# Redesigning a minibinder against a fungal heterokaryon incompatibility protein

The target was a heterokaryon incompatibility domain-containing protein from Pezizomycotina.

Target sequence: MTTYTLSIVVYGEGDDPNNRSHWAIVFHGAGADRGNLLQVSLIDRDRLWYQFDRRDDIAILSQNSEGYFQVATLTASQRVQAISIISKEPPPRNGRDRCQDWTMNCLIALEAEDLVPPGTSEWINGLVGRSATGLAQAVGGRWIANSR

Starting binder: MKEELLKIARELGSISAEKLIHIYYEKFSADPSLSEREVGIKVAEEMSKRSEPFLEYYRFLTGQ

Predicted starting complex, target first:
Amino acid sequence: MTTYTLSIVVYGEGDDPNNRSHWAIVFHGAGADRGNLLQVSLIDRDRLWYQFDRRDDIAILSQNSEGYFQVATLTASQRVQAISIISKEPPPRNGRDRCQDWTMNCLIALEAEDLVPPGTSEWINGLVGRSATGLAQAVGGRWIANSR
Amino acid sequence: MKEELLKIARELGSISAEKLIHIYYEKFSADPSLSEREVGIKVAEEMSKRSEPFLEYYRFLTGQ
Repeated sequence: MTTYTLSIVVYGEGDDPNNRSHWAIVFHGAGADRGNLLQVSLIDRDRLWYQFDRRDDIAILSQNSEGYFQVATLTASQRVQAISIISKEPPPRNGRDRCQDWTMNCLIALEAEDLVPPGTSEWINGLVGRSATGLAQAVGGRWIANSR
Repeated sequence: MKEELLKIARELGSISAEKLIHIYYEKFSADPSLSEREVGIKVAEEMSKRSEPFLEYYRFLTGQ
């Protein structure tokens, strides 16, 4: 049975409350170094408007990433359903929400469809706004650091 | 039932629980075979998987 990991990739240390880390969702196989990335990208800095962005078959870790952490394990069919739900989640357009808020709303939507365990979105909500160092401490063994 | 579930979520300080309650009510209300009471019980059942206060309320609703 093929299974996939849903992980969150963290870009930037984000230890400044005015400059939080960027988050992206990535789907990948266990131990894989490549995956499919789903995120929102800032397209208007003054309005805080974002646009959905999907990148297939990319390296999970890049020069700008601090690391990533595992959130849930899905079957192949659950992955297809999760990608559809994430792709339909409205990007932030309210002048307040940013990429981390969008990611959290994606996980709420997935939890409502039983694609992630009950309590997952509450757990992730407790991580929003933390620095990469704080995230690594909070998620413990789920964290995979970008080496150097 | 809805207002009591939302009260529990607020007492827990859980915004995700509040959003989930609204999502589940929307989802189950779309099923025309479910009465209003049945919808509320199904939402309470889903929320009971998350924390003890929701489980206690679900047990109260179902006589358990």

Every structure and binding effect described here was computed rather than measured.

## Round 1: S16P

The predicted effect of S16P on affinity was strongly beneficial. In the binder's second helix, Ser16 had rested against target Ile108 and hydrogen-bonded to Ser121 and Glu122. Proline gave up those bonds but lay against all of these residues and Asn125 as well. Its rigid ring is well tolerated in the first turn of a helix, and a snug fit there probably outweighed the polar bonds. This design became the template, the basis for further changes.

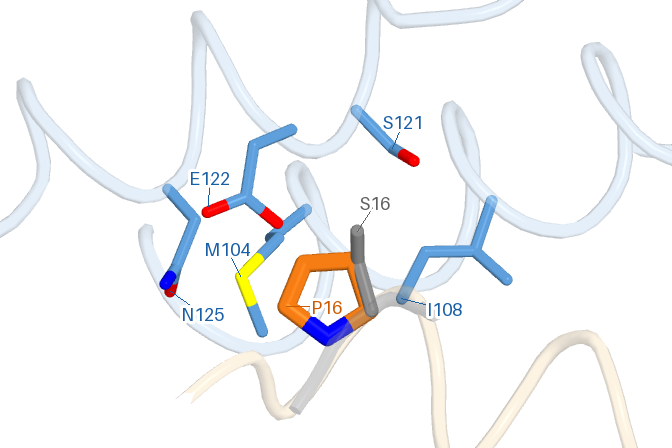
S16P near target Ile108, Ser121, Glu122 and Asn125, with the old side chain gray, the new one orange and target residues blue. Each close-up shows one of several predicted models, with close polar atoms joined by dashes; the text counts only contacts that most of the models share.

## Round 2: I15K

Against the template, I15K was predicted to be about equivalent. Neither isoleucine nor lysine at this second-helix position made lasting contact with the target, which may explain the indifference to charge. The change was set aside.

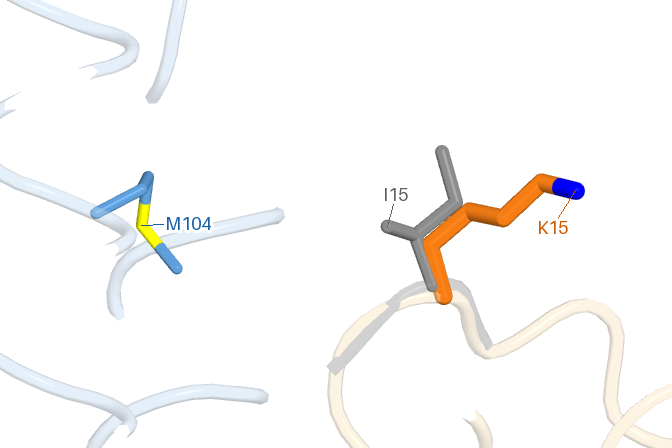
I15K, shown with target Met104.

## Round 3: P16R and K27R

The effect of P16R with K27R on modelled binding was severely detrimental. The binder adopted a different pose. Arg16 left the patch proline had occupied and paired with target Glu113, formerly the salt-bridge partner of binder Lys27. Arg27 instead reached target Asp101, Met104, Asn105 and Asn125. The new polar contacts apparently did not make up for the original fit, though neither change could be blamed alone. Both were dropped.

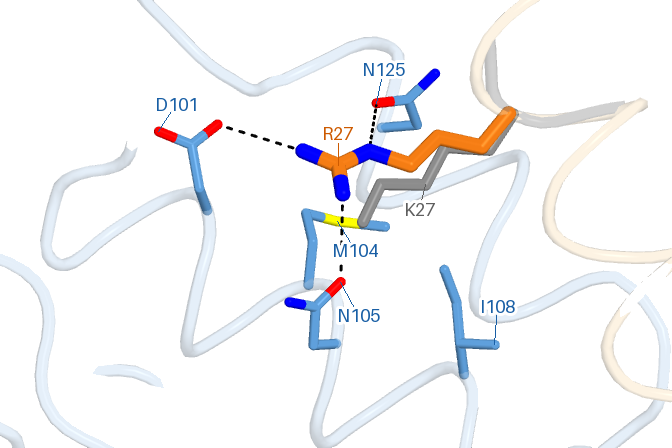
K27R with target Asp101, Met104, Asn105, Ile108 and Asn125, the old binder superimposed on the new pose.

## Round 4: Y24H

Here Y24H lowered predicted binding. Like tyrosine, histidine at this second-helix position lay against target Ala112, and binder Lys49 even gained a salt bridge to target Asp114. A smaller, more polar ring may have been a poorer cover for alanine's methyl group. The template kept Tyr24.

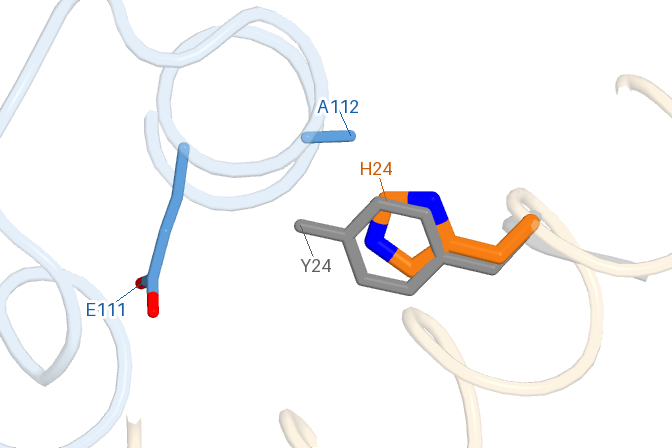
Y24H beside target Glu111 and Ala112.

## Round 5: K19P

The K19P variant was predicted to bind the target far worse. Binder Lys19 had lain along target Ile108 and hydrogen-bonded to Asn105, and proline kept only the Ile108 contact. Binder Ile23 settled against target Ala112, but Lys27 lost its salt bridge to target Glu113. Deeper in the helix than position 16, proline probably also disrupted backbone hydrogen bonding. Lys19 stayed.

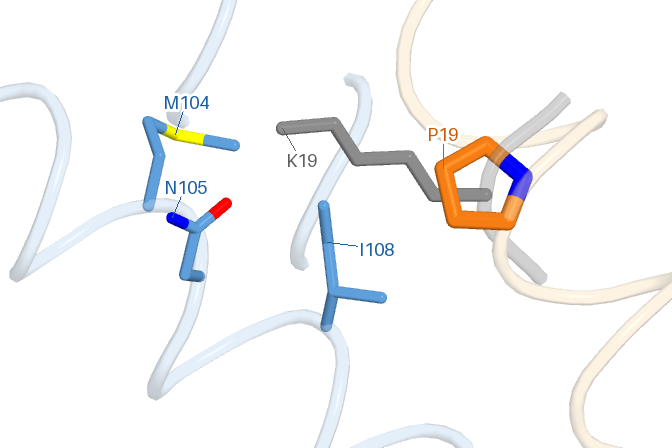
K19P near target Met104, Asn105 and Ile108.

## Round 6: L20Y and I23Y

The expected effect of L20Y with I23Y on affinity was strongly detrimental. In the second helix, Leu20 had sat on target Ile108 and Ala112, which Ile23 only grazed. Tyr20 added hydrogen bonds to target Glu111 and Ser121, while Tyr23 met Ala109 and Ala112 and bonded to Glu113. However, binder Pro16 lost target Ile108 and binder Lys49 lost target Pro118, suggesting that the added bulk pried the surfaces apart. The pair was discarded.

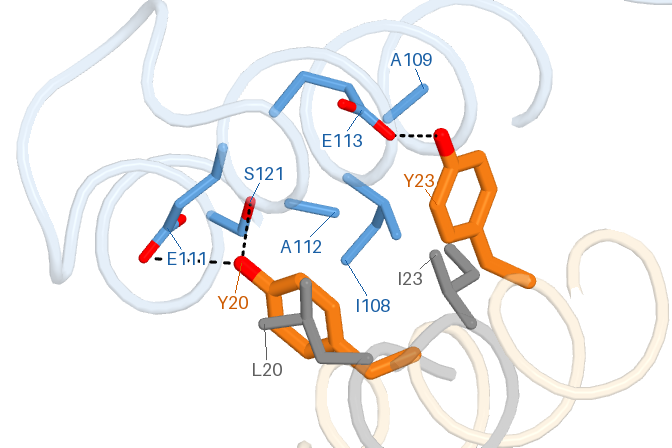
L20Y and I23Y with target Ile108, Ala109, Glu111, Ala112, Glu113 and Ser121.

## Round 7: K49F and R50Y

Compared with the template, K49F with R50Y was predicted to be much weaker. Both original residues, in the binder's third helix, had leaned on target Pro118, and Arg50 had formed a salt bridge with Glu111. The aromatic pair gave no reliable binding arrangement, so its contacts could not be interpreted. Losing positive charge beside an acidic surface was a plausible cause. Neither change was kept.

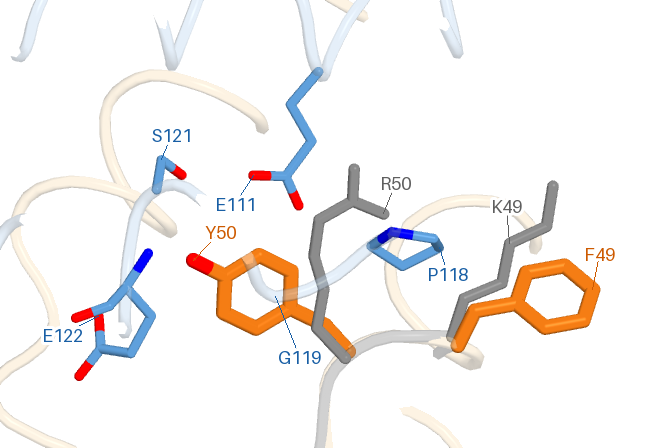
K49F and R50Y, shown with target Glu111, Pro118, Gly119, Ser121 and Glu122.

## Round 8: Y24F

The effect of Y24F on computed binding was favorable. Phenylalanine covered target Ala112 as tyrosine had, so the contacts alone did not explain the gain. Taken with the histidine result, it suggested that this spot preferred a nonpolar ring, perhaps because polar atoms were shielded from water without finding a partner. Phe24 joined Pro16 in the template.

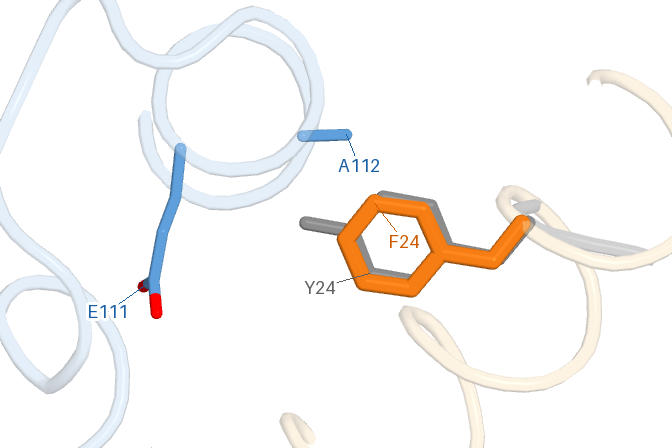
Y24F beside target Glu111 and Ala112.

## Round 9: P16N

In the model, P16N lowered binding. Asparagine still touched target Ile108 and Asn125 and hydrogen-bonded to the backbone of Ser121, but lost proline's close fit against Ser121 and Glu122. As with serine, hydrogen bonding seemed a poor substitute for the ring. Pro16 was retained.

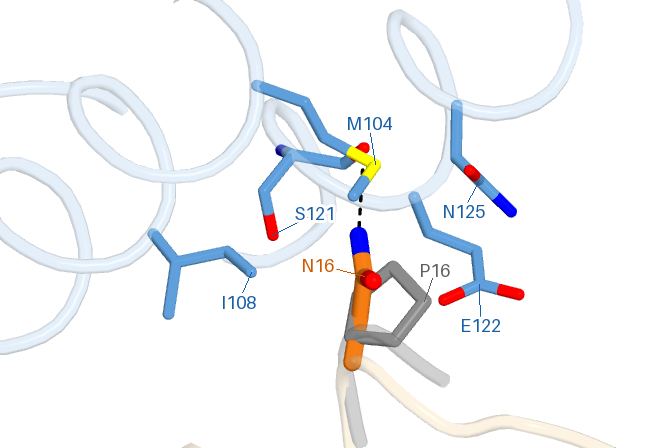
P16N among target Met104, Ile108, Ser121, Glu122 and Asn125.

## Round 10: L20I

The L20I variant was expected to bind the target far worse. Binder Leu20 had reached target Ile108 and Ala112, whereas isoleucine touched only Glu111, and binder Lys49 came away from target Pro118. The two side chains are isomers, but isoleucine branches closer to the backbone, so shape probably mattered more than hydrophobicity alone. Leu20 remained.

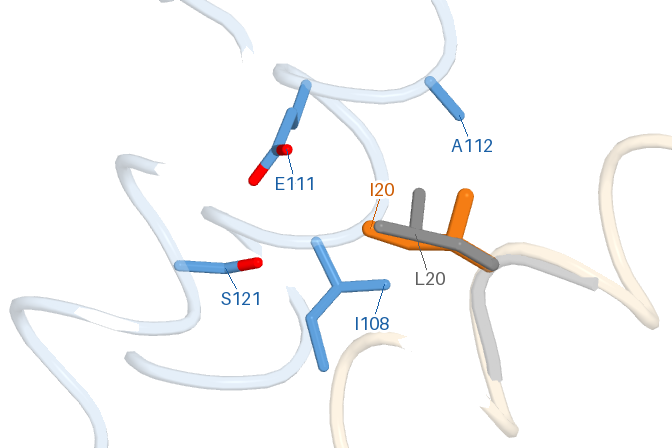
L20I near target Ile108, Glu111, Ala112 and Ser121.

## Round 11: I15K and A17Y

The predicted effect of I15K with A17Y on affinity was beneficial. Position 15 again made no stable contact. Further along the second helix, Ala17 had scarcely reached target Glu122, whereas tyrosine lay against it. Since I15K alone had been neutral on an earlier template, the added surface of Tyr17 was the likelier source of the gain, although A17Y was never tried alone. Both changes entered the template.

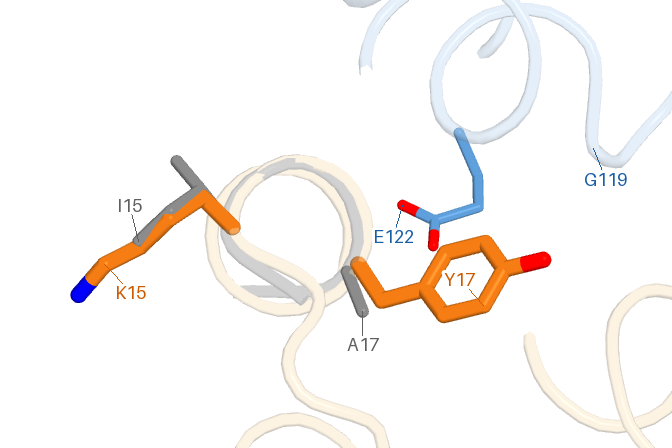
A17Y and I15K, shown with target Gly119 and Glu122.

## Round 12: P16I

Relative to the template, P16I gave weaker modelled binding. Isoleucine touched the same target residues as proline: Ile108, Ser121, Glu122 and Asn125. Binder Lys27 gained a hydrogen bond to the backbone of target Ala112, while binder Leu20 lost touch with target Glu111. These small shifts offered no clear explanation, but proline's compactness or backbone restraint may have mattered beyond its nonpolar character. The change was dropped.

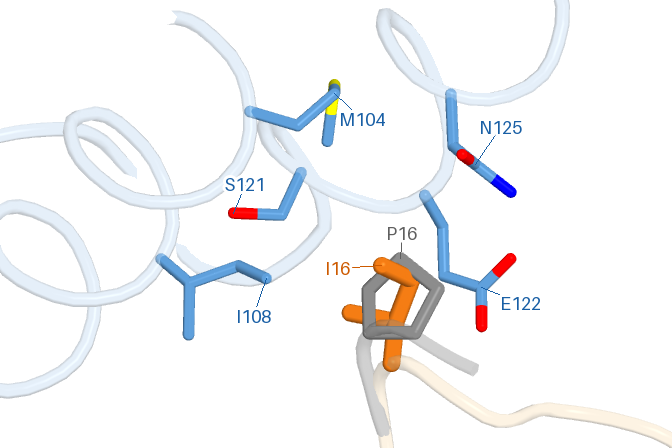
P16I among target Met104, Ile108, Ser121, Glu122 and Asn125.

## Round 13: P16D

The effect of P16D on predicted binding was severely detrimental. The binder could no longer be placed on the target with confidence. Aspartate would have brought a negative charge to where proline met target Ile108 and Glu122, so repulsion and the cost of burying that charge were reasonable suspects. The template was unchanged.

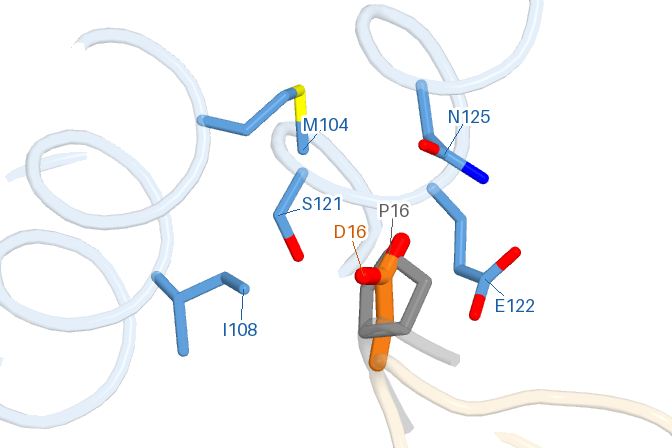
P16D, shown with target Met104, Ile108, Ser121, Glu122 and Asn125.

## Round 14: I23Y

On its own, I23Y sharply lowered computed binding. Binder Ile23 had only brushed target Ile108 and Ala112, while tyrosine pressed against Ala109, Ala112 and Glu113 and hydrogen-bonded to the last. The richer contacts did not explain the loss, though the ring may have been too bulky for this gap. This change could therefore have accounted for the result in round 6, leaving the role of L20Y unresolved. Ile23 stayed.

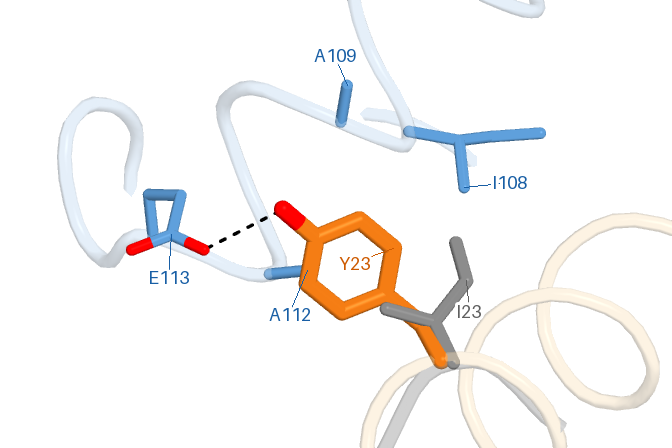
I23Y near target Ile108, Ala109, Ala112 and Glu113.

## Round 15: K49I

The K49I variant was predicted to bind the target worse. Isoleucine preserved the third helix's contact with target Pro118, so no lost contact accounted for the decline. Lysine's charge may have helped at a distance, given the acidic target residues Glu111 and Asp114 nearby. Lys49 was kept.

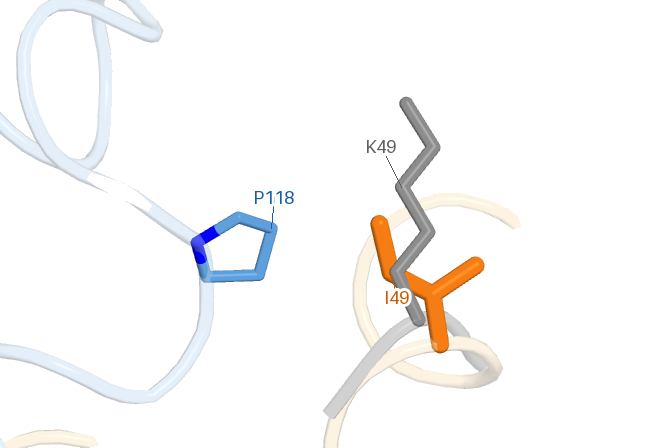
K49I beside target Pro118.

## Round 16: L20F and F24Y

The modelled effect of L20F with F24Y on affinity was strongly detrimental. Phe20 kept leucine's contacts with target Ile108, Glu111 and Ala112 and added Ser121, while Tyr24 stayed on Ala112. Binder Lys19 traded its hydrogen bond to target Asn105 for a salt bridge to Glu89, and binder Lys49 lost target Pro118. Restoring Tyr24 undid an earlier gain, so the loss could not be assigned to Phe20 alone. Still, every replacement of Leu20 had coincided with Lys49 leaving Pro118, hinting that leucine set the spacing of the interface. Both changes were discarded.

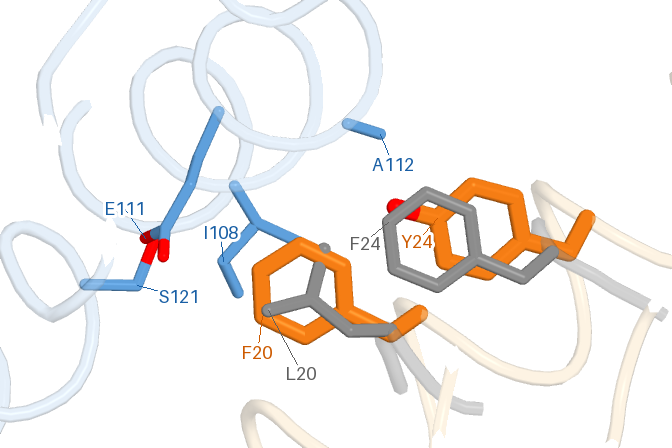
L20F and F24Y with target Ile108, Glu111, Ala112 and Ser121.

## Round 17: R50K

Set against the template, R50K was predicted to be much weaker. Lysine kept the salt bridge to target Glu111, but neither it nor binder Lys49 now touched target Pro118. Charge alone was apparently insufficient, and arginine's longer reach and flat guanidinium group probably let it span both target residues. Arg50 remained.

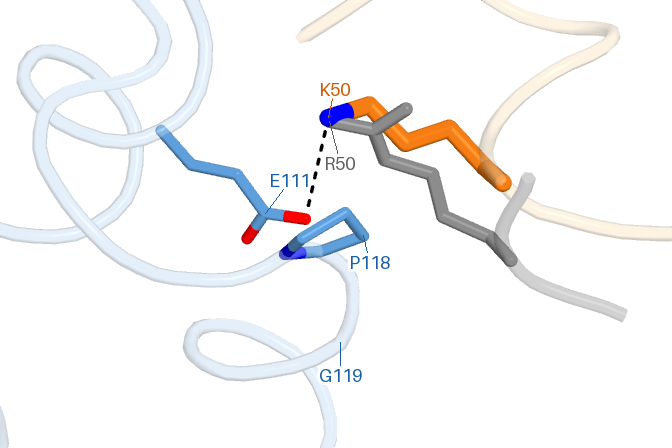
R50K near target Glu111, Pro118 and Gly119.

## The final design and what this target wants

The best design was the template from round 11, carrying I15K, S16P, A17Y and Y24F. It was predicted to bind far better than the starting binder, with a confidently modelled interface.

Final binder: MKEELLKIARELGSKPYEKLIHIFYEKFSADPSLSEREVGIKVAEEMSKRSEPFLEYYRFLTGQ

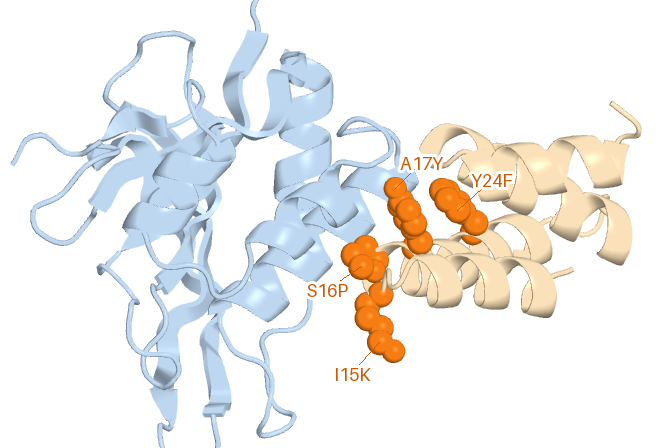
The whole final complex, with the target pale blue, the binder pale orange and the side chains that differ from the start as orange spheres.

The predictions favored a close, largely nonpolar fit between the binder's second helix and the target surface around Ile108 and Ala112. That meant proline at binder position 16, leucine at 20 and phenylalanine at 24, probably helped by tyrosine at 17 against target Glu122. Position 15 accepted either isoleucine or lysine.

Around this core, they favored long, basic binder side chains: Lys19 reaching target Asn105, Lys49 on target Pro118, and Arg50 spanning target Glu111 and Pro118. Binder Ser14 also hydrogen-bonded to target Glu122, and binder Glu46 sat near the like-charged target Asp114, but neither position was varied.

The changes to avoid, by these predictions, were polar, charged or branched replacements for Pro16, proline at 19, isoleucine at 20, tyrosine at 23, polar rings at 24, and shorter or uncharged residues at 49 and 50. Aromatic rings at 20 were suspect too, though tried only in combination. Throughout, extra hydrogen bonds and salt bridges were a poorer guide to predicted affinity than a shape that kept both helices seated.